A nanobody against a bacterial DUF427 protein

The starting design was a nanobody of 119 residues set against a bacterial DUF427 domain-containing protein. All structures and outcomes described here were computed, and none was tested by experiment. Residues are numbered sequentially along each chain, not by an antibody scheme.

Target: MTLELDVSEVSMSSGQSQDVPTEVSHKRVRAYLRGGLVADTRRPVLVWEHQHYPTYYLPAEDVLARLEPTGATRRSGRLGDGTVYDVRAGEAVAEAAAIGYPESPVPELRGLVRIAWEAMDHWFEEDEPVYVHPRDPHKRVDVLASSRHVVVRIGDVVVADSHRPHILFETGLPPRYYLPITDVRIDLLRPSDHRTQCPYKGTASYWDVVIGDTEHAGIVWSYPVPLPESQKIAGLACFYDERVDITVDGEPQQRPRTPFSPAS

Starting nanobody: QVQLVESGGGLVQPGGSLRLSCAASGFTFLYLIMYWVRQAPGKGPEWLSHMLILDGSTKYTDSVKGRFTISRDNAKNTLYLQMNSLKPDDTAVYYCVAIDPNKLDGEYWGQGTQVTVSS

Computed backbone of the complex, before any changes:
């Protein structure tokens, strides 16, 4: 199809490499489907098919479930021709849930299999559950107590005002300001049943903000029981930057800079 | 089962503005990394901007910085591209692309929407 692009041959928007970086991990990785052990490896391979996070490719000999070819193929200029498999663990079947590239132009992928994250019920790094995608060993999350003055506004309404934020610094991302709930206008918050997961922080709960007749859906999140590496943010509230105005020590915080923005 | 549908393209005069939309269905929207990509006639694809939907962080290529703004509405599972100060060189088919860490396929593409900047 002439409009369908093979994105594996296109540089990522941040101006990047056509290479597919790979790194053998020393972590034990296991995946389960309905109680059945699908894979158990001490030699998973982290593969950056894009700049944002890695995926696991597993040695095929460490996949304990049966990989049944579907007859479908997936072509990728960077990765090669992929054979798609169903994954069978006893009576449980995940359809079209795995792919291998036996003749990949990336030699490190040959003999490896990627299993779709959502096709498995559980993934573990060592004995700890891992959510959404593998932890990136080159990503750091620092959570630091601070006395900086953080004010959050929606329009002209102050919805949070704190001198005791915990500031979260994450590799490649802007800072996030986690505020004690006692410094938030909780009278404006309405709980949401929306939940998300993050491999570094855990499971987030969400709130809407209601100001008069206006509802700002899902604009606040919190991690009531974060993963250990982010434990300092437990129960603190964070606001989406793009939907609110944040000042830090009186200085407005802005969207990512453009080449035409003044230097800050 | 999964779908990205772009809209909002059309004909506009130089200096004008358009807002493109990309409605996503069948994804866990907040886990997506979403891109706007354009392809002008006879050119290779150009990756313009992306957003990590969960935290809202963005990045732009130099050719559109300051003129284009990526945004989203999480309640509507929709990504936007506000294009201001349009130039004839912006004439292209504009595609929405999603990367979903929960899916086996690497990237999902919409069918595109035409933007034409001409007198």
């Amino acid at each position: 199809m002439t409009l369908e692009l093979d994105v594996s041959e296109v540089s990522m928007s941040s101006g990047q490499s056509q290479d597919v970086p790979t790194e053998v991990s020393h972590k034990r990785v296991r995946a389960y489907l309905r109680g059945g052990l699908v894979a158990d490896t001490r030699r998973p391979v982290l593969v950056w098919e894009h700049q944002h996070y890695p995926t696991y490719y597993l040695p095929a000999e460490d996949v304990l479930a049966r990989l049944e070819p579907t007859g479908a193929t997936r072509r990728s200029g960077r990765l090669g021709d992929g054979t798609v498999y169903d994954v069978r663990a006893g009576e449980a079947v995940a359809e079209a849930a795995a792919i291998g590239y036996p003749e990949s132009p990336v030699p490190e992928l040959r003999g490896l299999v990627r299993i779709a994250w959502e096709a498995m019920d559980h993934w573990f790094e060592e004995d700890e559950p891992v959510y959404v995608h593998p932890r990136d060993p080159h990503k750091r999350v620092d959570v630091l107590a601070s006395s900086r003055h953080v004010v959050v506004r929606i329009g002209d309404v102050v919805v949070a005002d704190s001198h005791r934020p915990h500031i979260l610094f994450e590799t490649g991302l802007p800072p996030r300001y986690y505020l004690p709930i006692t410094d938030v206008r909780i009278d404006l918050l309405r709980p949401s049943d929306h939940r998300t997961q993050c491999p570094y922080k855990g499971t987030a709960s969400y709130w809407d903000v209601v100001i008069g007749d206006t509802e700002h859906a899902g604009i606040v999140w919190s991690y009531p029981v974060p993963l250990p590496e982010s434990q300092k943010i437990a129960g603190l509230a964070c606001f989406y930057d793009e939907r609110v105005d944040i000042t830090v020590d009186g200085e407005p915080q802005q969207r990512p800079r453009t080449p035409f923005s003044p230097a800050s | 089962q999964v779908q990205l549908v772009e809209s909002g393209g059309g004909l506009v005069q130089p200096g004008g503005s358009l807002r493109l939309s990309c409605a996503a269905s069948g994804f866990t929207f907040l886990y997506l990394i979403m891109y706007w990509v354009r392809q002008a006639p006879g050119k290779g694809p150009e990756w313009l901007s992306h957003m990590l939907i969960l935290d809202g962080s963005t990045k732009y290529t130099d050719s559109v910085k300051g003129r284009f703004t990526i945004s989203r509405d999480n309640a509507k599972n929709t990504l936007y591209l506000q294009m201001n100060s349009l130039k004839p060189d912006d004439t292209a088919v504009y595609y929405c692309v999603a990367i979903d860490p929960n899916k086996l396929d690497g990237e999902y593409w919409g069918q595109g929407t035409q933007v034409t900047v001409s007198s």

The nanobody's CDR3 lay against the target's Arg74, Arg114, Glu118 and the strand from Ala97 to Ile99. CDR1 and CDR2 met the target loop bearing His52 and Tyr53 and reached across to Thr196 and Gln197, while framework residues covered the target's N-terminal stretch. Each mutant was compared with the baseline, the best design up to that point. All swaps were in the nanobody.

The first swap was Leu104→Ile in CDR3. The leucine had packed against the target's Ala97, Ala98, Ile99, Arg114 and Ala116, with a backbone hydrogen bond to Arg74. The mutant was a poorer predicted binder and was dropped. It had no reliable pose, so the idea that branching nearer the backbone fitted badly in this setting remained a guess.

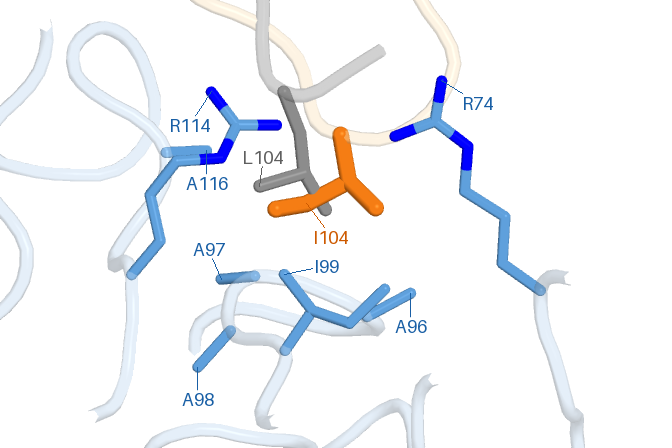
Leu104→Ile beside the target's Arg74, Ala96 to Ile99, Arg114 and Ala116, with the old side chain gray, the new one orange and target residues blue. Here and below, any dashes link polar atoms that lie close in one sampled model; the description keeps to bonds found in a majority of the models.

Leu30→Ile altered a CDR1 residue that rested on the target's His194 and Thr196. Computed binding went up, and this became the baseline. Isoleucine kept only the Thr196 contact, so the contacts did not account for the gain.

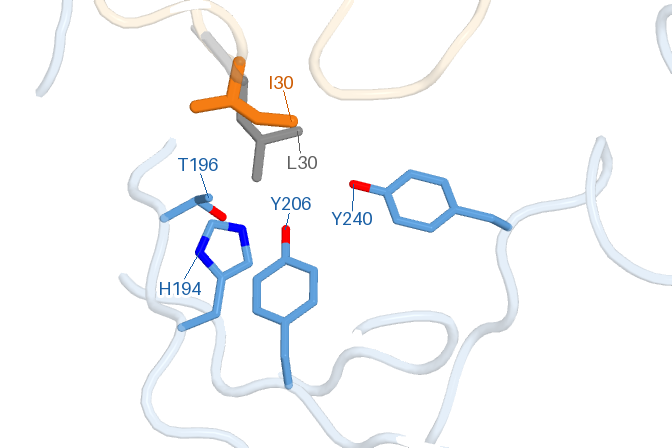
Leu30→Ile with the target's His194, Thr196, Tyr206 and Tyr240.

Asp100→Asn + Asn102→Gly changed CDR3, where Asp100 had grazed the target's Tyr53 and Asn102 had leaned on Glu118. The modelled interaction got stronger, and both swaps were kept. In a shifted pose, Asn100 hydrogen-bonded to Glu118, and Gly102 paired backbone to backbone with Trp117 and Glu118. Removing a negative charge near the glutamate may have helped, as may glycine's ability to lie close, but the two effects could not be separated.

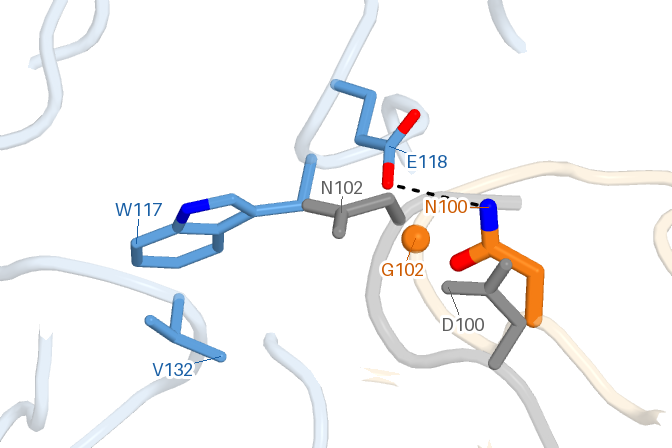
Asp100→Asn + Asn102→Gly with the target's Trp117, Glu118 and Val132.

In Tyr31→Phe + Asn100→Asp, the CDR1 tyrosine had packed on the target's Val132 and Gln197 and hydrogen-bonded to the Gln197 backbone, while Asn100 had bonded to Glu118. The predicted effect was negative, and the baseline stood. The pose moved. Phenylalanine preserved the packing but lacked a hydroxyl for the hydrogen bond, and Asp100 put a like charge beside Glu118. Either change could have been costly.

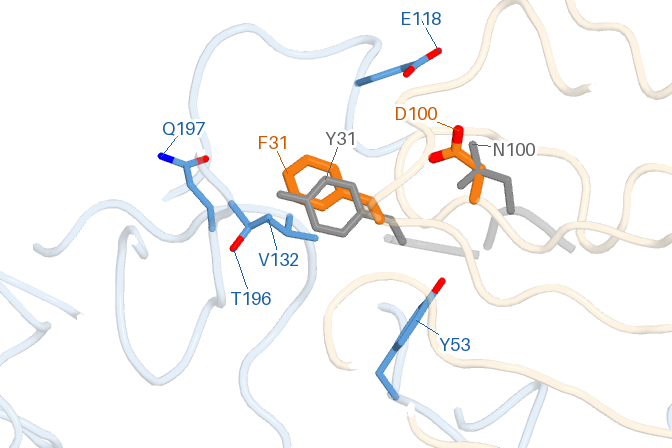
Tyr31→Phe + Asn100→Asp with the target's Tyr53, Glu118, Val132, Thr196 and Gln197.

Tyr31→Asn + Leu52→Ile + Leu104→Ile involved all three loops. Tyr31 had held the target's Val132 and Gln197, Leu52 had covered His52 and Tyr53, and Leu104 had sat on the patch around Ala97. Computed binding went down, and none of the swaps was kept. Asn31 only brushed the target, Ile52 lost Tyr53, and Ile104 lost Arg74 and Arg114. With nothing replacing the tyrosine's hold, the combined losses were a plausible cause.

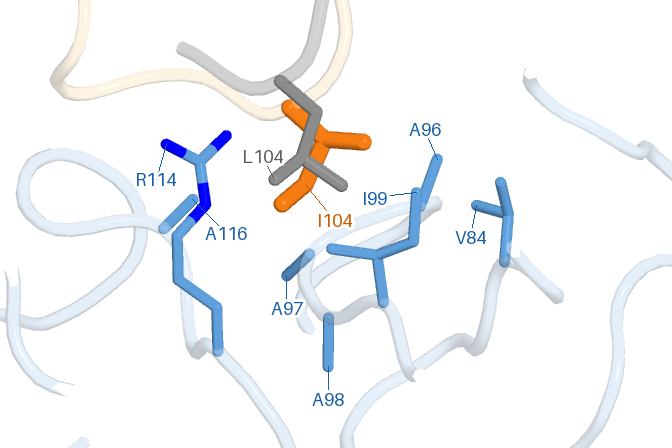
Leu104→Ile with the target's Val84, Ala96 to Ile99, Arg114 and Ala116.

Next came His50→Lys + Gly102→Asp + Glu107→Asp. The nanobody's His50, in CDR2, had packed on and hydrogen-bonded to the target's Gln51 and His52. Gly102 had paired with the backbone of Trp117 and Glu118, and Glu107 had contacted Val7, close to the like-charged Asp6. This was a far poorer predicted binder and was discarded. No dependable pose emerged to show why, though losing the histidine ring and placing an acid near Glu118 were both suspects.

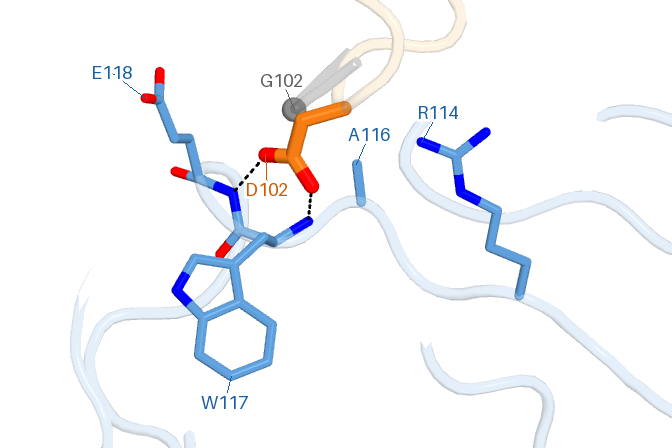
Gly102→Asp with the target's Arg114, Ala116, Trp117 and Glu118.

Leu104→Tyr replaced the leucine lying among the target's Ala97, Ala98, Ile99, Arg114 and Ala116. The modelled interaction got much weaker, so leucine stayed. The complex could not be placed with confidence. A rigid aromatic ring was perhaps too large for this largely aliphatic patch.

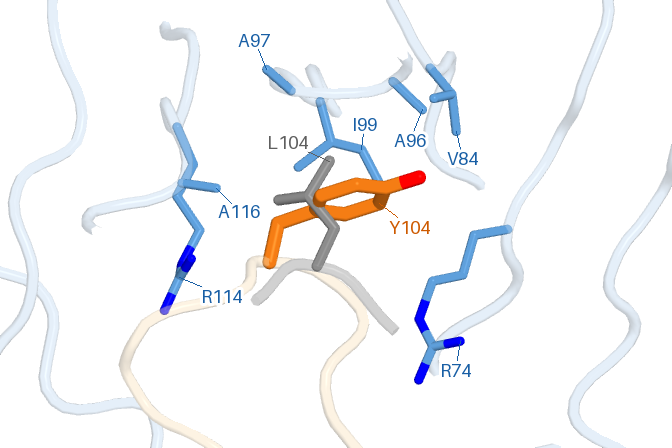
Leu104→Tyr with the target's Arg74, Val84, Ala96, Ala97, Ile99, Arg114 and Ala116.

In Ile30→Gln + Ser57→Thr, the isoleucine had packed on the target's Thr196, and the CDR2 serine had only skimmed His52 and Leu173. Computed binding was essentially unchanged, and the baseline was retained. Gln30 kept Thr196 and added hydrogen bonds to His194 and Tyr240, while Thr57 remained marginal. The new bonds may merely have repaid the cost of taking polar groups out of water.

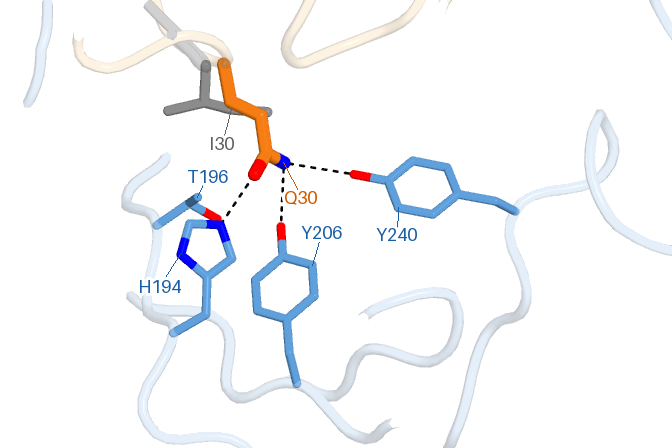
Ile30→Gln with the target's His194, Thr196, Tyr206 and Tyr240.

Ile33→Tyr + Asn100→His exchanged a CDR1 residue resting on the target's His50 and His52, and the asparagine bonded to Glu118. The predicted effect was neutral, and neither swap was adopted. The pose shifted, Tyr33 packed on His52 and Tyr53, and His100 made only glancing contact. The nanobody's Tyr35 gained packing and a hydrogen bond with His52, which may have offset the bonds lost.

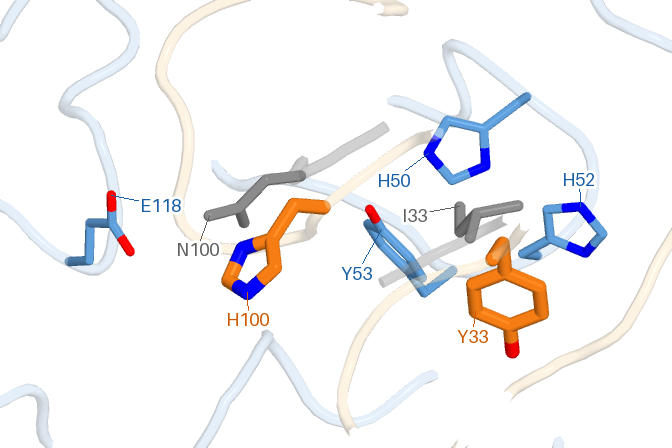
Ile33→Tyr + Asn100→His with the target's His50, His52, Tyr53 and Glu118.

Tyr31→Val + Leu54→Arg changed the tyrosine on the target's Val132 and Gln197, along with a CDR2 leucine that scarcely reached Gln197 and Cys198. The mutant was a better predicted binder and became the baseline. Val31 only grazed Glu118, but Arg54 packed on Val132 and hydrogen-bonded to the Gln197 backbone. Arginine, with a long aliphatic stem and a donor at its tip, had apparently taken over the tyrosine's role from another loop.

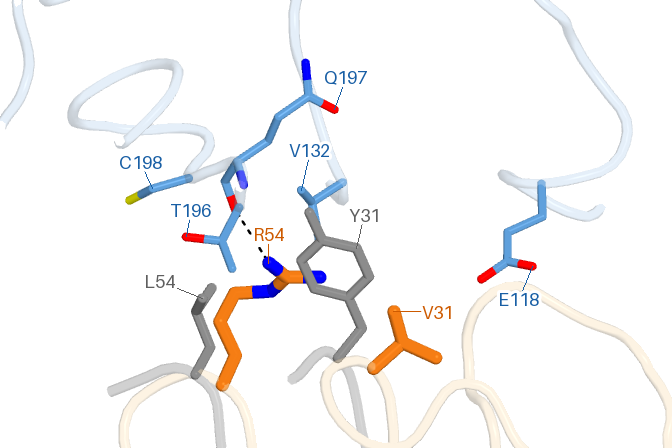
Tyr31→Val + Leu54→Arg with the target's Glu118, Val132, Thr196, Gln197 and Cys198.

Before Ile30→Pro + Leu52→Val, Ile30 had only lightly touched the target's Thr196, and Leu52 had packed on His52 and Tyr53. Computed binding went down sharply, and the pair was rejected. Pro30 had no lasting contact, Val52 was left just brushing Tyr53, and in the shifted pose the nanobody's Ser57 lost a hydrogen bond to His52. Proline may have distorted CDR1, or the loosened hold on His52 may have been responsible.

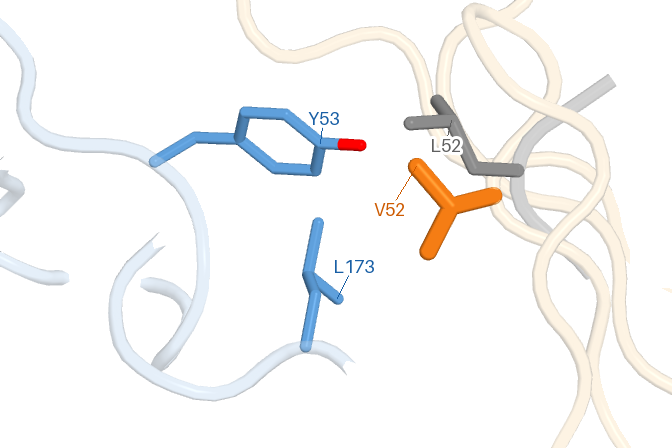
Leu52→Val with the target's Tyr53 and Leu173, the old binder laid onto the new pose.

Ile33→Leu + Ser57→Trp + Gly102→Arg enlarged two side chains and reshaped a third. Ile33 had packed on the target's His50 and His52, Ser57 had bonded to His52, and Gly102 had paired with Trp117 and Glu118. The predicted effect was strongly negative, and the baseline held. Yet Leu33 kept its partners, Trp57 packed on Gln51, His52 and Leu173, and Arg102 added packing and a salt bridge to Glu118. The added bulk may have forced the accompanying shift in pose, in which the nanobody's His50 stopped packing on Gln51 and His52.

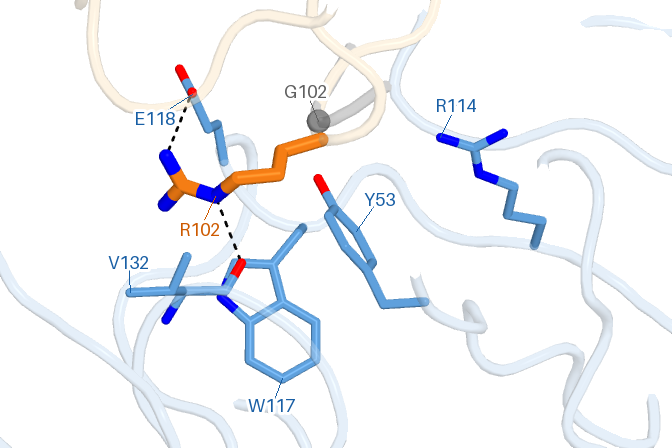
Gly102→Arg with the target's Tyr53, Arg114, Trp117, Glu118 and Val132.

Gly102→Glu + Glu107→Met replaced the glycine paired with the target's Trp117 and Glu118, and a glutamate that by then hardly reached Val7. The modelled interaction got far weaker, and both swaps were set aside. Glu102 formed a salt bridge with Arg114 and a hydrogen bond to Tyr53, and Met107 engaged Leu5 and Val10. However, the pose moved, the backbone pairing with Trp117 disappeared, and the nanobody's Lys103 lost its backbone bond to Arg114. Close backbone contact here seemed to be worth more than added side-chain contacts, although position 102 was never varied alone.

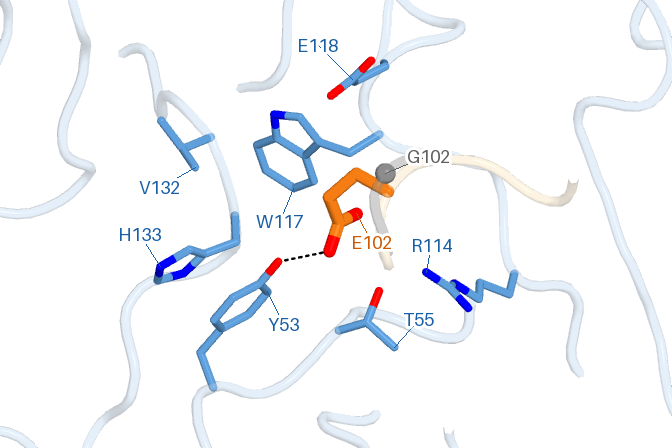
Gly102→Glu with the target's Tyr53, Thr55, Arg114, Trp117, Glu118, Val132 and His133.

In Val31→Asn + Leu52→Ala + Leu104→Ile, the valine had grazed the target's Glu118, Leu52 had covered His52 and Tyr53, and Leu104 had occupied the Ala97 patch. Computed binding went up, and all three swaps were kept. Asn31 hydrogen-bonded to Glu118, Ala52 retained His52, and the nanobody's Ile33 picked up Tyr53. Ile104 gave up Arg74 and Arg114 but reached Val84. Asn31 and Ile104 had appeared together in a poorer predicted binder, but this time Arg54 held Gln197 and position 52 was smaller. Their value therefore seemed to depend on context, and no single swap could be credited.

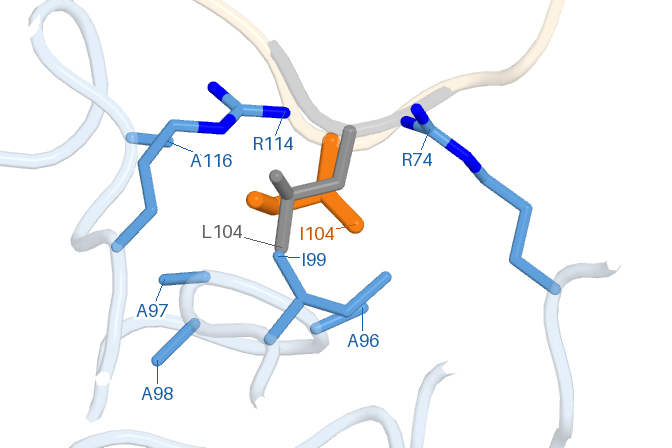
Leu104→Ile with the target's Arg74, Ala96 to Ile99, Arg114 and Ala116.

This mutant was the best design overall, a far better predicted binder than the start, with a confidently modelled interface. It carried Leu30→Ile + Tyr31→Asn + Leu52→Ala + Leu54→Arg + Asp100→Asn + Asn102→Gly + Leu104→Ile.

Final nanobody: QVQLVESGGGLVQPGGSLRLSCAASGFTFINLIMYWVRQAPGKGPEWLSHMAIRDGSTKYTDSVKGRFTISRDNAKNTLYLQMNSLKPDDTAVYYCVAINPGKIDGEYWGQGTQVTVSS

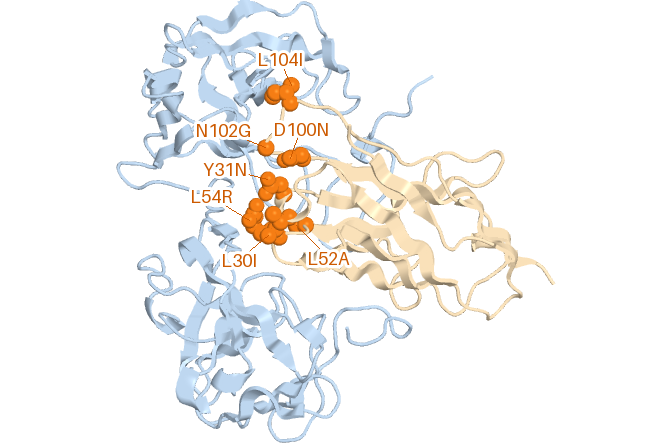
The whole final complex, with the target pale blue, the nanobody pale orange and the side chains that differ from the start as orange spheres.

The predictions favored a binder that met the target's Glu118 with neutral hydrogen-bond donors, asparagines at nanobody positions 31 and 100, and laid glycine 102 against the backbone of Trp117 and Glu118. The target's patch around Ala97 to Ile99 suited a medium aliphatic residue at 104, leucine or, in the right setting, isoleucine. Val132 and the Gln197 backbone favored a long side chain that could both pack and donate a hydrogen bond, such as Arg54, and Thr196 was well served by Ile30. The target's His52 loop was held by the nanobody's Ile33, His50, Ala52 and Ser57. The predictions argued against tyrosine at 104 and, less firmly because other swaps came with them, against charged side chains at 102, aspartate at 100, proline at 30 and tryptophan at 57. Extra contacts brought no predicted benefit when they came at the expense of the CDR3 backbone bonds or the hold on the His52 loop.